This worked example concerns an acetyltransferase of the GNAT family from Rhodovulum and a 63-residue minibinder directed against it.

Target sequence, which may be one domain of the protein: MTVIRAARPQYAPAMAFLLNRVIAEGGSTAIEHPVTQDDMLTWMQDAPDRSCWHVALSQAGDLAEFQWAEPHPGLPRDAADIASFVCADHRQRGTGTELFQLTQAACRAHGYRWINAAIRSDNAGGLRFYARLGFTTWKTDPDARLCNGQVTGKTYKRFDL

Starting binder sequence: MTYYEPSNFWYLRDGIIYFNFRGYEFEYRTAEEIDRLIEFLRRNGYRRDLRFVLELVEYANAQ

The predicted pose of the binder on its target:
Amino acid sequence: MTVIRAARPQYAPAMAFLLNRVIAEGGSTAIEHPVTQDDMLTWMQDAPDRSCWHVALSQAGDLAEFQWAEPHPGLPRDAADIASFVCADHRQRGTGTELFQLTQAACRAHGYRWINAAIRSDNAGGLRFYARLGFTTWKTDPDARLCNGQVTGKTYKRFDL
Amino acid sequence: MTYYEPSNFWYLRDGIIYFNFRGYEFEYRTAEEIDRLIEFLRRNGYRRDLRFVLELVEYANAQ
């Protein structure tokens, strides 16, 4: 049975490990450089009244997926920005729906009106993931690029709370 | 002057503050734009990022 819950500081090493695997795989996140467990700890402490972090743990206790939502400088105050990270061998298992139910509730409690997902346009899996959760496209930027200059495009989807 | 973190970094070049936040890159060119960035960081509790941006502004003003 999968456990879905709020993130805790002791998960930071596993979260950094998972995120670094996703970065190394390429093709999904805009984050280009490896992260540390201290980065995860710092980020979880950012914006404490306006953010939320959730994890999905396998029956064996391994971290399968995590998700955060937080303020973003490019969004209005009433919008949260979401990020989701899942191991390749756990994709399509339905835990994303349960994680998102907790994220929705937390975002409502923080006073947000909607949730934004900014997805690389070349990330087909990510686009399907948010579409299945009920997000709809509200903006695209076909010329968006990573800091390294690679043109990936960007698709912005929203979920109204 | 340049500040770096794995997925967040700030630097100053020709009076422009560049800010990479969770993989998104922003340019802050005018005093009004910089003030809005500072207010965003302060209002939402991004204490470490706020300190770095304030240090960049102070450095730029001393030049």

The structures described here are computed models, and whether a change strengthened, weakened or preserved binding was likewise judged by computation, not by measurement.

## Step 1: Ser7Asn

In silico, the Ser7Asn variant's affinity improved over the running best, which at this point was the starting design. Position 7 lies in a loop near the binder's N-terminus, and Ser7 had made no steady contact with the target. In the model, the side chain of Asn7 hydrogen-bonded to the backbone of the target's His33 and Pro34 and also rested against the target's Trp43. A likely reason is size combined with polarity: asparagine is longer than serine, yet still able to hydrogen-bond. The mutation was carried forward.

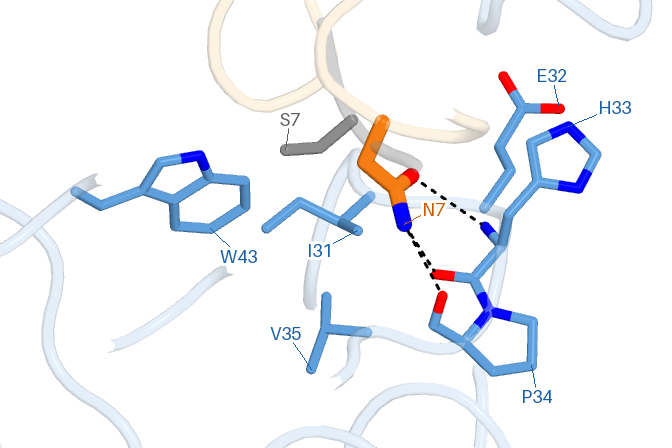
Close-up of Ser7Asn, with the old side chain in gray, the new one in orange and target residues, including His33, Pro34 and Trp43, in blue. Here and below, any dashes link polar atoms that lie close in one sampled model; a bond that most other predictions lack is treated as absent in the text.

## Step 2: Ala31Pro

All told, the Ala31Pro variant was predicted to bind the target more strongly. Position 31 is in the binder's first helix, and neither the old alanine nor the new proline made a steady contact with the target. The differences appeared elsewhere: the binder's Phe9 now packed against the target's Asp39 and Trp43, and the binder's Glu25 against the target's Cys147. Proline does restrict a backbone, but the contacts do not show how a change at position 31 would produce these effects, so the gain is best left unexplained. Ala31Pro joined Ser7Asn in the running best.

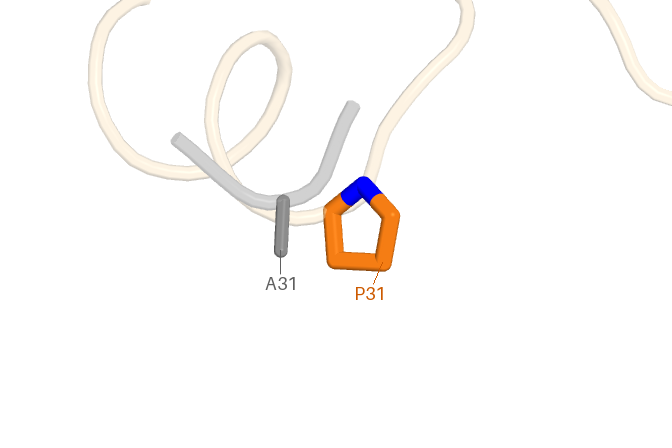
Close-up of Ala31Pro, where no target residue is close enough to be drawn.

## Step 3: Pro6Gly

Against the running best, the Pro6Gly variant lost on predicted affinity. Pro6, in the N-terminal loop, had no steady contact with the target, and Gly6 managed only a marginal one with the target's Asp39. Its neighbor Asn7 did gain contacts, hydrogen-bonding to the backbone of the target's His33 and packing on His33 and Trp43. In exchange, the binder's Phe9 came away from Asp39 and Trp43, and its Glu25 from Cys147. The loss of Phe9's large aromatic surface from the interface may have outweighed what Asn7 gained. Pro6 was retained.

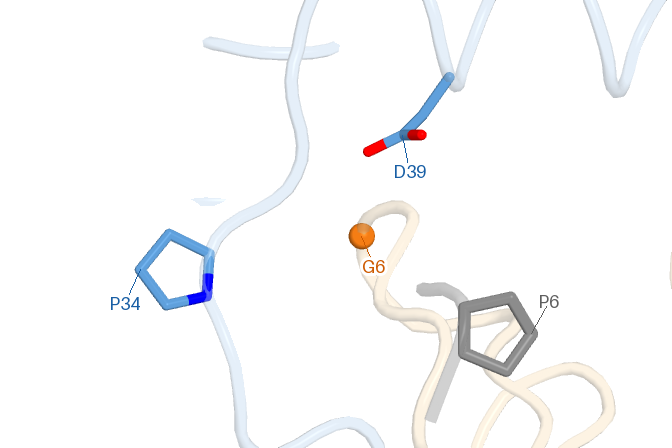
Close-up of Pro6Gly, with the old binder laid onto the new pose and the target's Pro34 and Asp39 drawn.

## Step 4: Tyr46Phe

It was through Tyr46Phe that the binder was modified, and its predicted affinity for the target fell sharply. Tyr46 sits in a loop, where it packed on the target's Asp46, Ala47 and Pro71 while its side chain hydrogen-bonded to the target's Glu70 and to the backbone of Pro71. Phe46 kept all of the packing but neither hydrogen bond. The two side chains differ only by a hydroxyl group, so the loss of that group's polar contacts is a reasonable explanation. Other contacts changed too: the binder's Phe9 left Asp39 and Trp43, and its Tyr24 lost a hydrogen bond to the backbone of the target's Ala118. Asn7 and Asn44 of the binder gained contacts with the target's Trp43 and Arg50, respectively. The running best kept Tyr46.

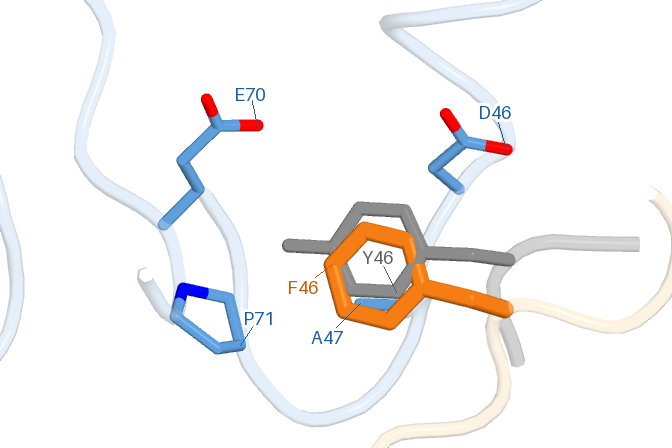
Close-up of Tyr46Phe, with the target's Asp46, Ala47, Glu70 and Pro71 drawn.

## Step 5: Glu5Asn and Pro6Gly

With Glu5Asn and Pro6Gly together, the predicted affinity of the binder for the target fell by a wide margin. Both positions are in the N-terminal loop, and neither original residue held a steady contact. Asn5 only grazed the target's Thr42, Trp43 and Asp46, and Gly6 only grazed Asp39. Asn7 now hydrogen-bonded through its side chain to the backbone of the target's Pro34 and through its own backbone to Asp39, while the binder's Asn44 bonded to Arg50. Against these gains, the binder's Phe9 lost Asp39 and Trp43, and its Arg22 lost its packing on Trp68. Pro6Gly had already been unfavorable alone, so it probably contributed, but the share due to Glu5Asn cannot be isolated. Neither mutation was kept.

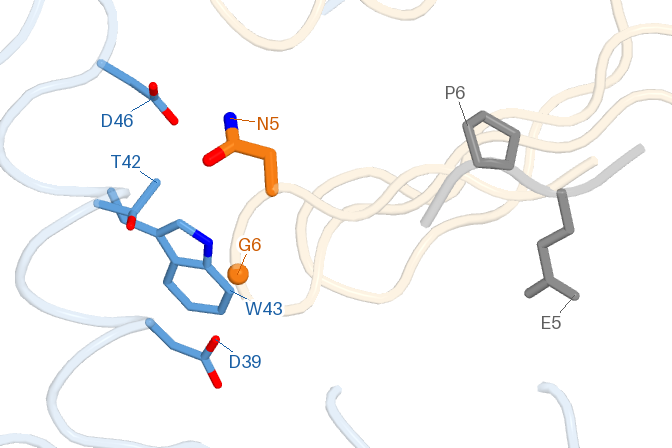
Close-up of Glu5Asn and Pro6Gly, with the old binder laid onto the new pose and the target's Asp39, Thr42, Trp43 and Asp46 drawn.

## Step 6: Tyr24Asp and Phe26Ser

Mutant: Tyr24Asp and Phe26Ser; classification: predicted affinity-enhancing. Both residues belong to the binder's third strand. Tyr24 had packed on the target's Ala118 and hydrogen-bonded to its backbone, and Phe26 had packed on the target's His72 and Pro73. Afterward, Asp24 hydrogen-bonded to His72, while Ser26 made no steady contact. The pair therefore gave up aromatic packing and still came out ahead. An acidic side chain is a natural partner for histidine, which may have helped, but the credit cannot be divided between the two mutations. Both entered the running best, alongside Asn7 and Pro31.

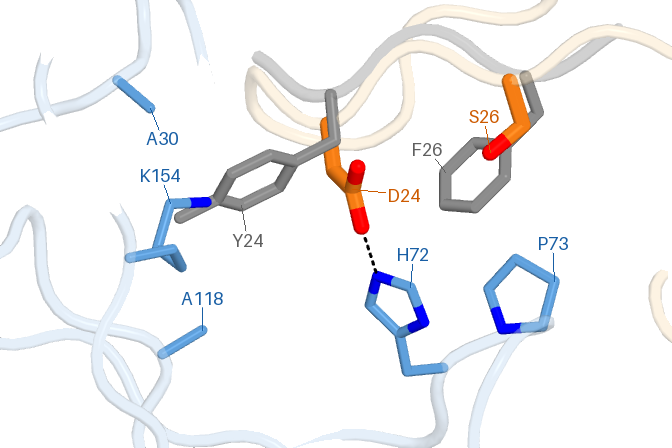
Close-up of Tyr24Asp and Phe26Ser, with target residues including His72, Pro73 and Ala118 drawn.

## Step 7: Phe9Gly

In silico, the Phe9Gly variant's affinity declined relative to the running best. Phe9, in the N-terminal loop, had packed on the target's Asp39 and Trp43; Gly9, with no side chain to offer, made no steady contact. The binder's Pro6 and Asn7 moved into contact with His33, but other links disappeared: Glu25 with Cys147, the backbone pairing of the binder's Gly45 with the target's Ala47, and a salt bridge from the binder's Arg48 to Asp39. The simplest inference is that removing a large aromatic group left this part of the interface poorly filled. Phe9 stayed.

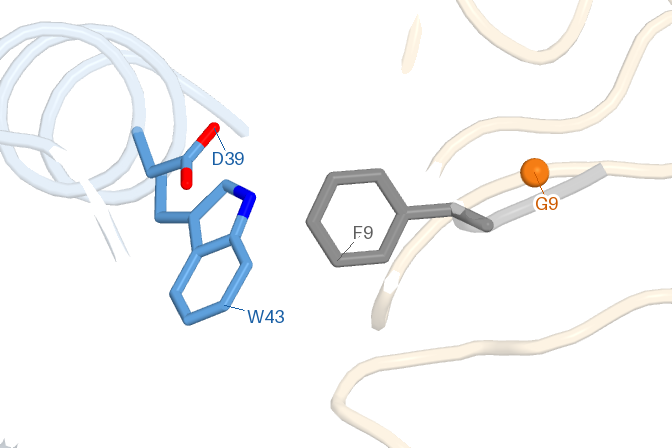
Close-up of Phe9Gly, with the target's Asp39 and Trp43 drawn.

## Step 8: Asn8Phe

All told, the Asn8Phe variant was predicted to bind the target more weakly. Asn8 is in the same loop and had made only fleeting contact with the target's His33. Phe8 packed against that histidine properly, so the variant gained contact at the mutated position and yet did worse. No other change in contacts accounts for the result, and its cause remains open. The example does show that more contact at one position need not mean stronger predicted binding. Asn8 was restored.

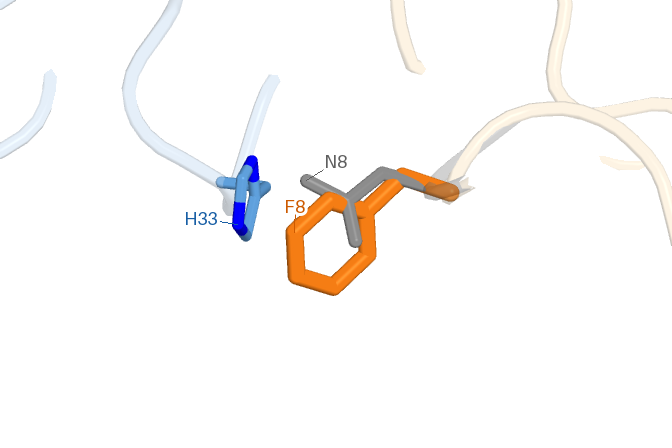
Close-up of Asn8Phe, with the target's His33 drawn.

## Step 9: Asp24His

Against the running best, the Asp24His variant lost heavily on predicted affinity. Asp24, in the third strand, had hydrogen-bonded to the target's His72. His24 instead packed on His72 and Ala118, without that hydrogen bond. Elsewhere, the binder's Arg22 gained packing on Glu70, while its Tyr46 lost packing on Pro71. Replacing an acid with a second histidine removes the negative charge facing His72, which plausibly made the pairing less favorable. Asp24 remained in the running best.

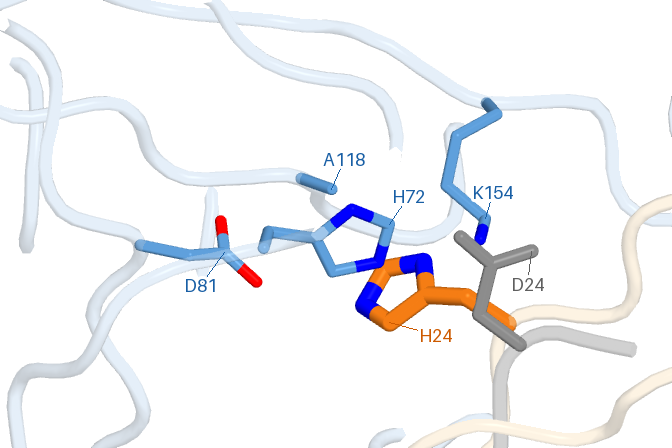
Close-up of Asp24His, with target residues including His72 and Ala118 drawn.

## Step 10: Phe21Leu

It was through Phe21Leu that the binder was modified, and its predicted affinity for the target fell steeply. Phe21, in the second strand, had packed on the target's Glu70, His72 and Pro73. Leu21 packed on Trp43 instead and lost all three of those contacts. Leucine is also hydrophobic, but it is smaller and not aromatic, and it may have been unable to cover the same surface. The running best was unchanged.

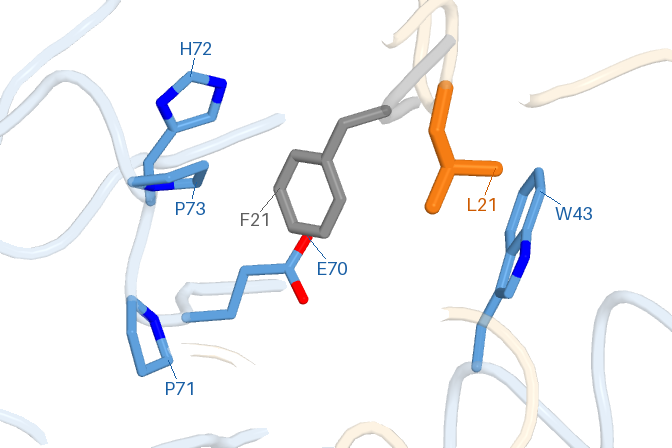
Close-up of Phe21Leu, with target residues including Trp43, Glu70, His72 and Pro73 drawn.

## Step 11: Phe21Tyr and Leu37Val

With Phe21Tyr and Leu37Val, the predicted affinity of the binder for the target dropped far below that of the running best. Tyr21 hydrogen-bonded to the target's Glu70 and packed on Trp43, but the packing of Phe21 on His72 and Pro73 was gone. Position 37, in the first helix, only brushed the target's Pro73 before and after. The binder's Asn20 gained packing on Cys147. The new hydrogen bond evidently did not make up for whatever was lost, and the displaced aromatic ring is the more visible change. Still, the two mutations were made together, so neither can be blamed alone. Both were dropped.

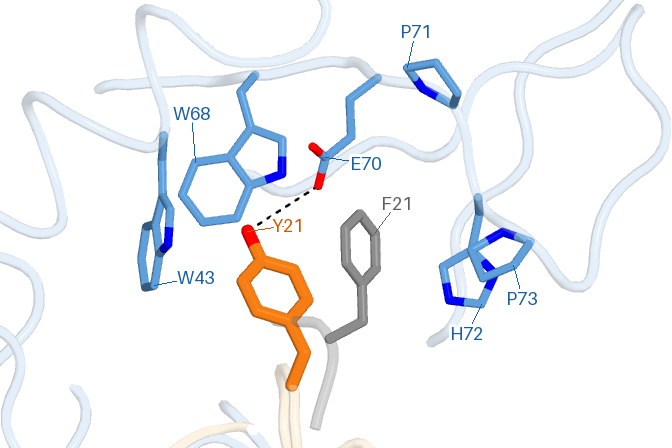
Close-up of Phe21Tyr, with target residues including Trp43, Glu70, His72 and Pro73 drawn.

## Step 12: Phe40Tyr and Arg47Glu

Mutant: Phe40Tyr and Arg47Glu; classification: predicted strongly affinity-reducing. Phe40, in the first helix, had packed on the target's Pro71, His72 and Pro73. Arg47, in the second helix, had barely met the target's Asp46. For the variant, the model could not place either new side chain reliably, so there are no new contacts to interpret. Arg47Glu does put a negative charge where a positive one had been near Asp46, which could be unfavorable, but the effects of the two mutations cannot be separated. Phe40 and Arg47 were kept.

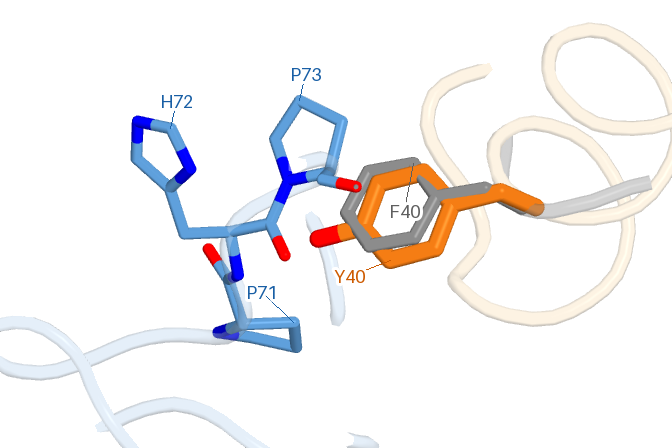
Close-up of Phe40Tyr, with the variant laid onto the earlier design's pose and the target's Pro71, His72 and Pro73 drawn.

## Step 13: Glu25Asp

In silico, the Glu25Asp variant's affinity declined markedly relative to the running best. Position 25 is in the third strand. Both the original glutamate and the shorter aspartate packed on the target's Cys147, but Asp25 also came close to the target's Glu32, another acid. Repulsion between the like charges may have contributed, though so large a fall from so small a change is not fully explained by the contacts. Glu25 was retained.

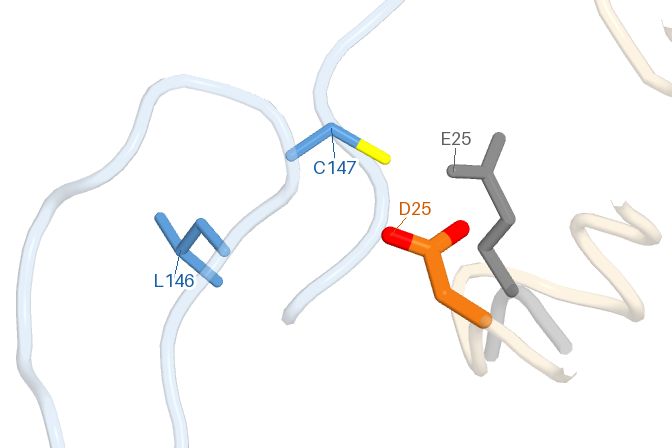
Close-up of Glu25Asp, with the target's Leu146 and Cys147 drawn.

## Step 14: Asn44Arg and Tyr46Gln

All told, the variant with Asn44Arg and Tyr46Gln was predicted to bind the target much more weakly. Asn44, at the first helix, had packed on the target's Pro71 and paired backbone to backbone with Ala47. Arg44 formed a salt bridge with Asp46 instead. Gln46 still packed on Asp46 and hydrogen-bonded to the backbone of the target's Gln45, but the bonds of Tyr46 to Glu70 and Pro71 were lost. The binder also shifted on the target, and Phe9 and Glu25 lost their contacts. The new salt bridge did not compensate. Losing tyrosine's aromatic ring and hydroxyl together is a plausible factor, although the pair does not isolate it. The running best stood.

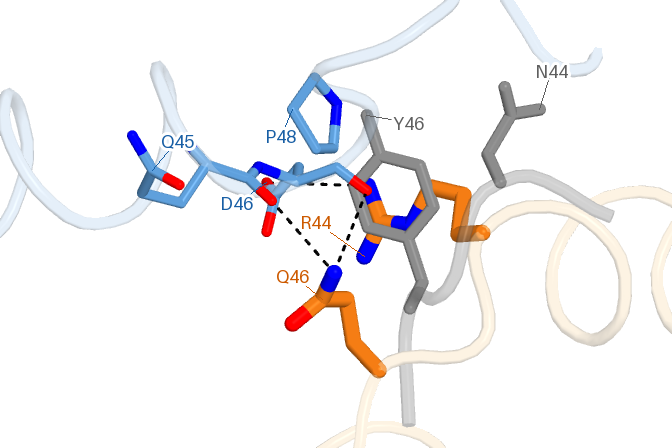
Close-up of Asn44Arg and Tyr46Gln, with the old binder laid onto the new pose and the target's Gln45, Asp46 and Pro48 drawn.

## Step 15: Phe9Ile and Arg22Met

Against the running best, the variant with Phe9Ile and Arg22Met lost badly on predicted affinity. Arg22, in a loop, had packed on the target's Trp43 and Trp68 and formed salt bridges with Asp46 and Glu70. In the variant the binder adopted a different pose: Met22 packed on the target's Leu75, Trp138, Lys139 and Tyr156, and its backbone hydrogen-bonded to Lys139 and Tyr156. Ile9 only skimmed His72. Methionine carries no charge to pair with the two acids, which may be why the original placement was lost, but Phe9Ile could have contributed. Both mutations were set aside.

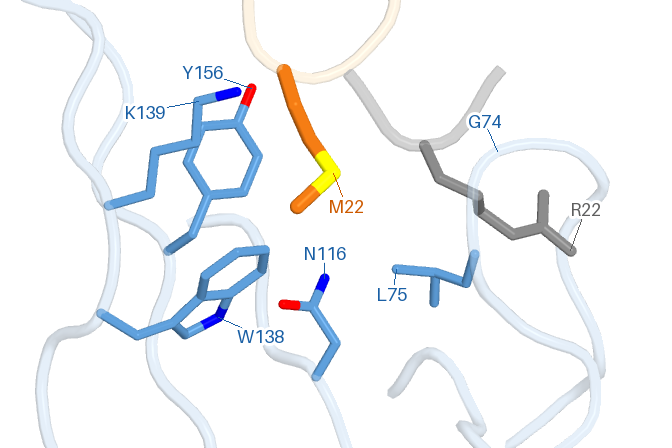
Close-up of Arg22Met, with the old binder laid onto the new pose and target residues including Leu75, Trp138, Lys139 and Tyr156 drawn.

## Step 16: Arg22Thr

It was through Arg22Thr that the binder was modified, and its predicted affinity for the target fell by a large amount. Again the pose was different: Thr22 packed on the target's Trp138, Lys139 and Tyr156, and its backbone hydrogen-bonded to Lys139. The salt bridges to Asp46 and Glu70 were gone, as was the packing on Trp43 and Trp68. Here position 22 was changed alone, so losing Arg22 was enough to move the modelled binder. Threonine is small and uncharged, and probably cannot replace arginine between two acids. Arg22 was kept.

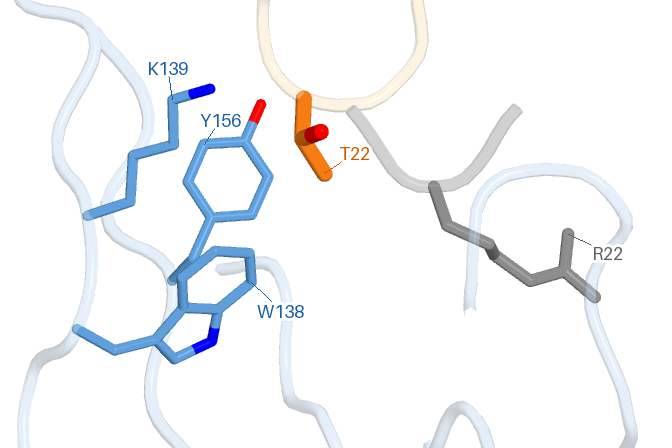
Close-up of Arg22Thr, with the old binder laid onto the new pose and the target's Trp138, Lys139 and Tyr156 drawn.

## The final design

The overall best was the design reached in step 6, which carries Ser7Asn, Ala31Pro, Tyr24Asp and Phe26Ser. Its predicted affinity was far better than that of the starting design.

Final binder sequence: MTYYEPNNFWYLRDGIIYFNFRGDESEYRTPEEIDRLIEFLRRNGYRRDLRFVLELVEYANAQ

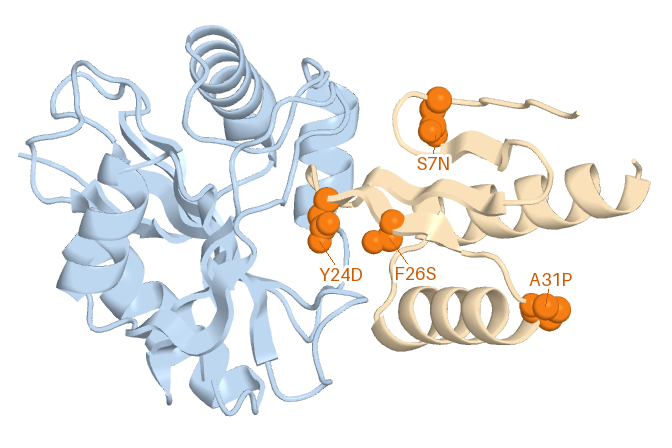
The whole final complex, with the target in pale blue, the binder in pale orange and the side chains that differ from the start shown as orange spheres.

## What this target wants from a binder

The predictions favor a binder that meets the target's acidic patch with arginine. Arg22, which bridges Asp46 and Glu70, is the clearest case, since replacing it alone was enough to displace the modelled binder. Position 46 favors tyrosine, whose ring packs on Pro71 and whose hydroxyl appears to matter as well.

Around the target's His72 and Pro73, position 21 favors phenylalanine: leucine alone did much worse, as did tyrosine when paired with another change. Phe40 packs on the same surface, but its importance is less certain because it was altered only in a pair. Position 9 favors a large aromatic side chain against Asp39 and Trp43.

Acids suit the third strand. Aspartate at position 24 was far better than histidine opposite His72, and glutamate at position 25 was far better than the shorter aspartate. Asn7 helped when introduced, though it is not among the steady contacts of the final model. The benefits of Pro31 and Ser26 are not explained by direct contacts.

The predictions advise against glycine at positions 6 and 9, phenylalanine at position 8, and uncharged replacements for Arg22. They also caution against trading an established contact for a new one: several variants gained a hydrogen bond, a salt bridge or extra packing and were still predicted to bind more weakly.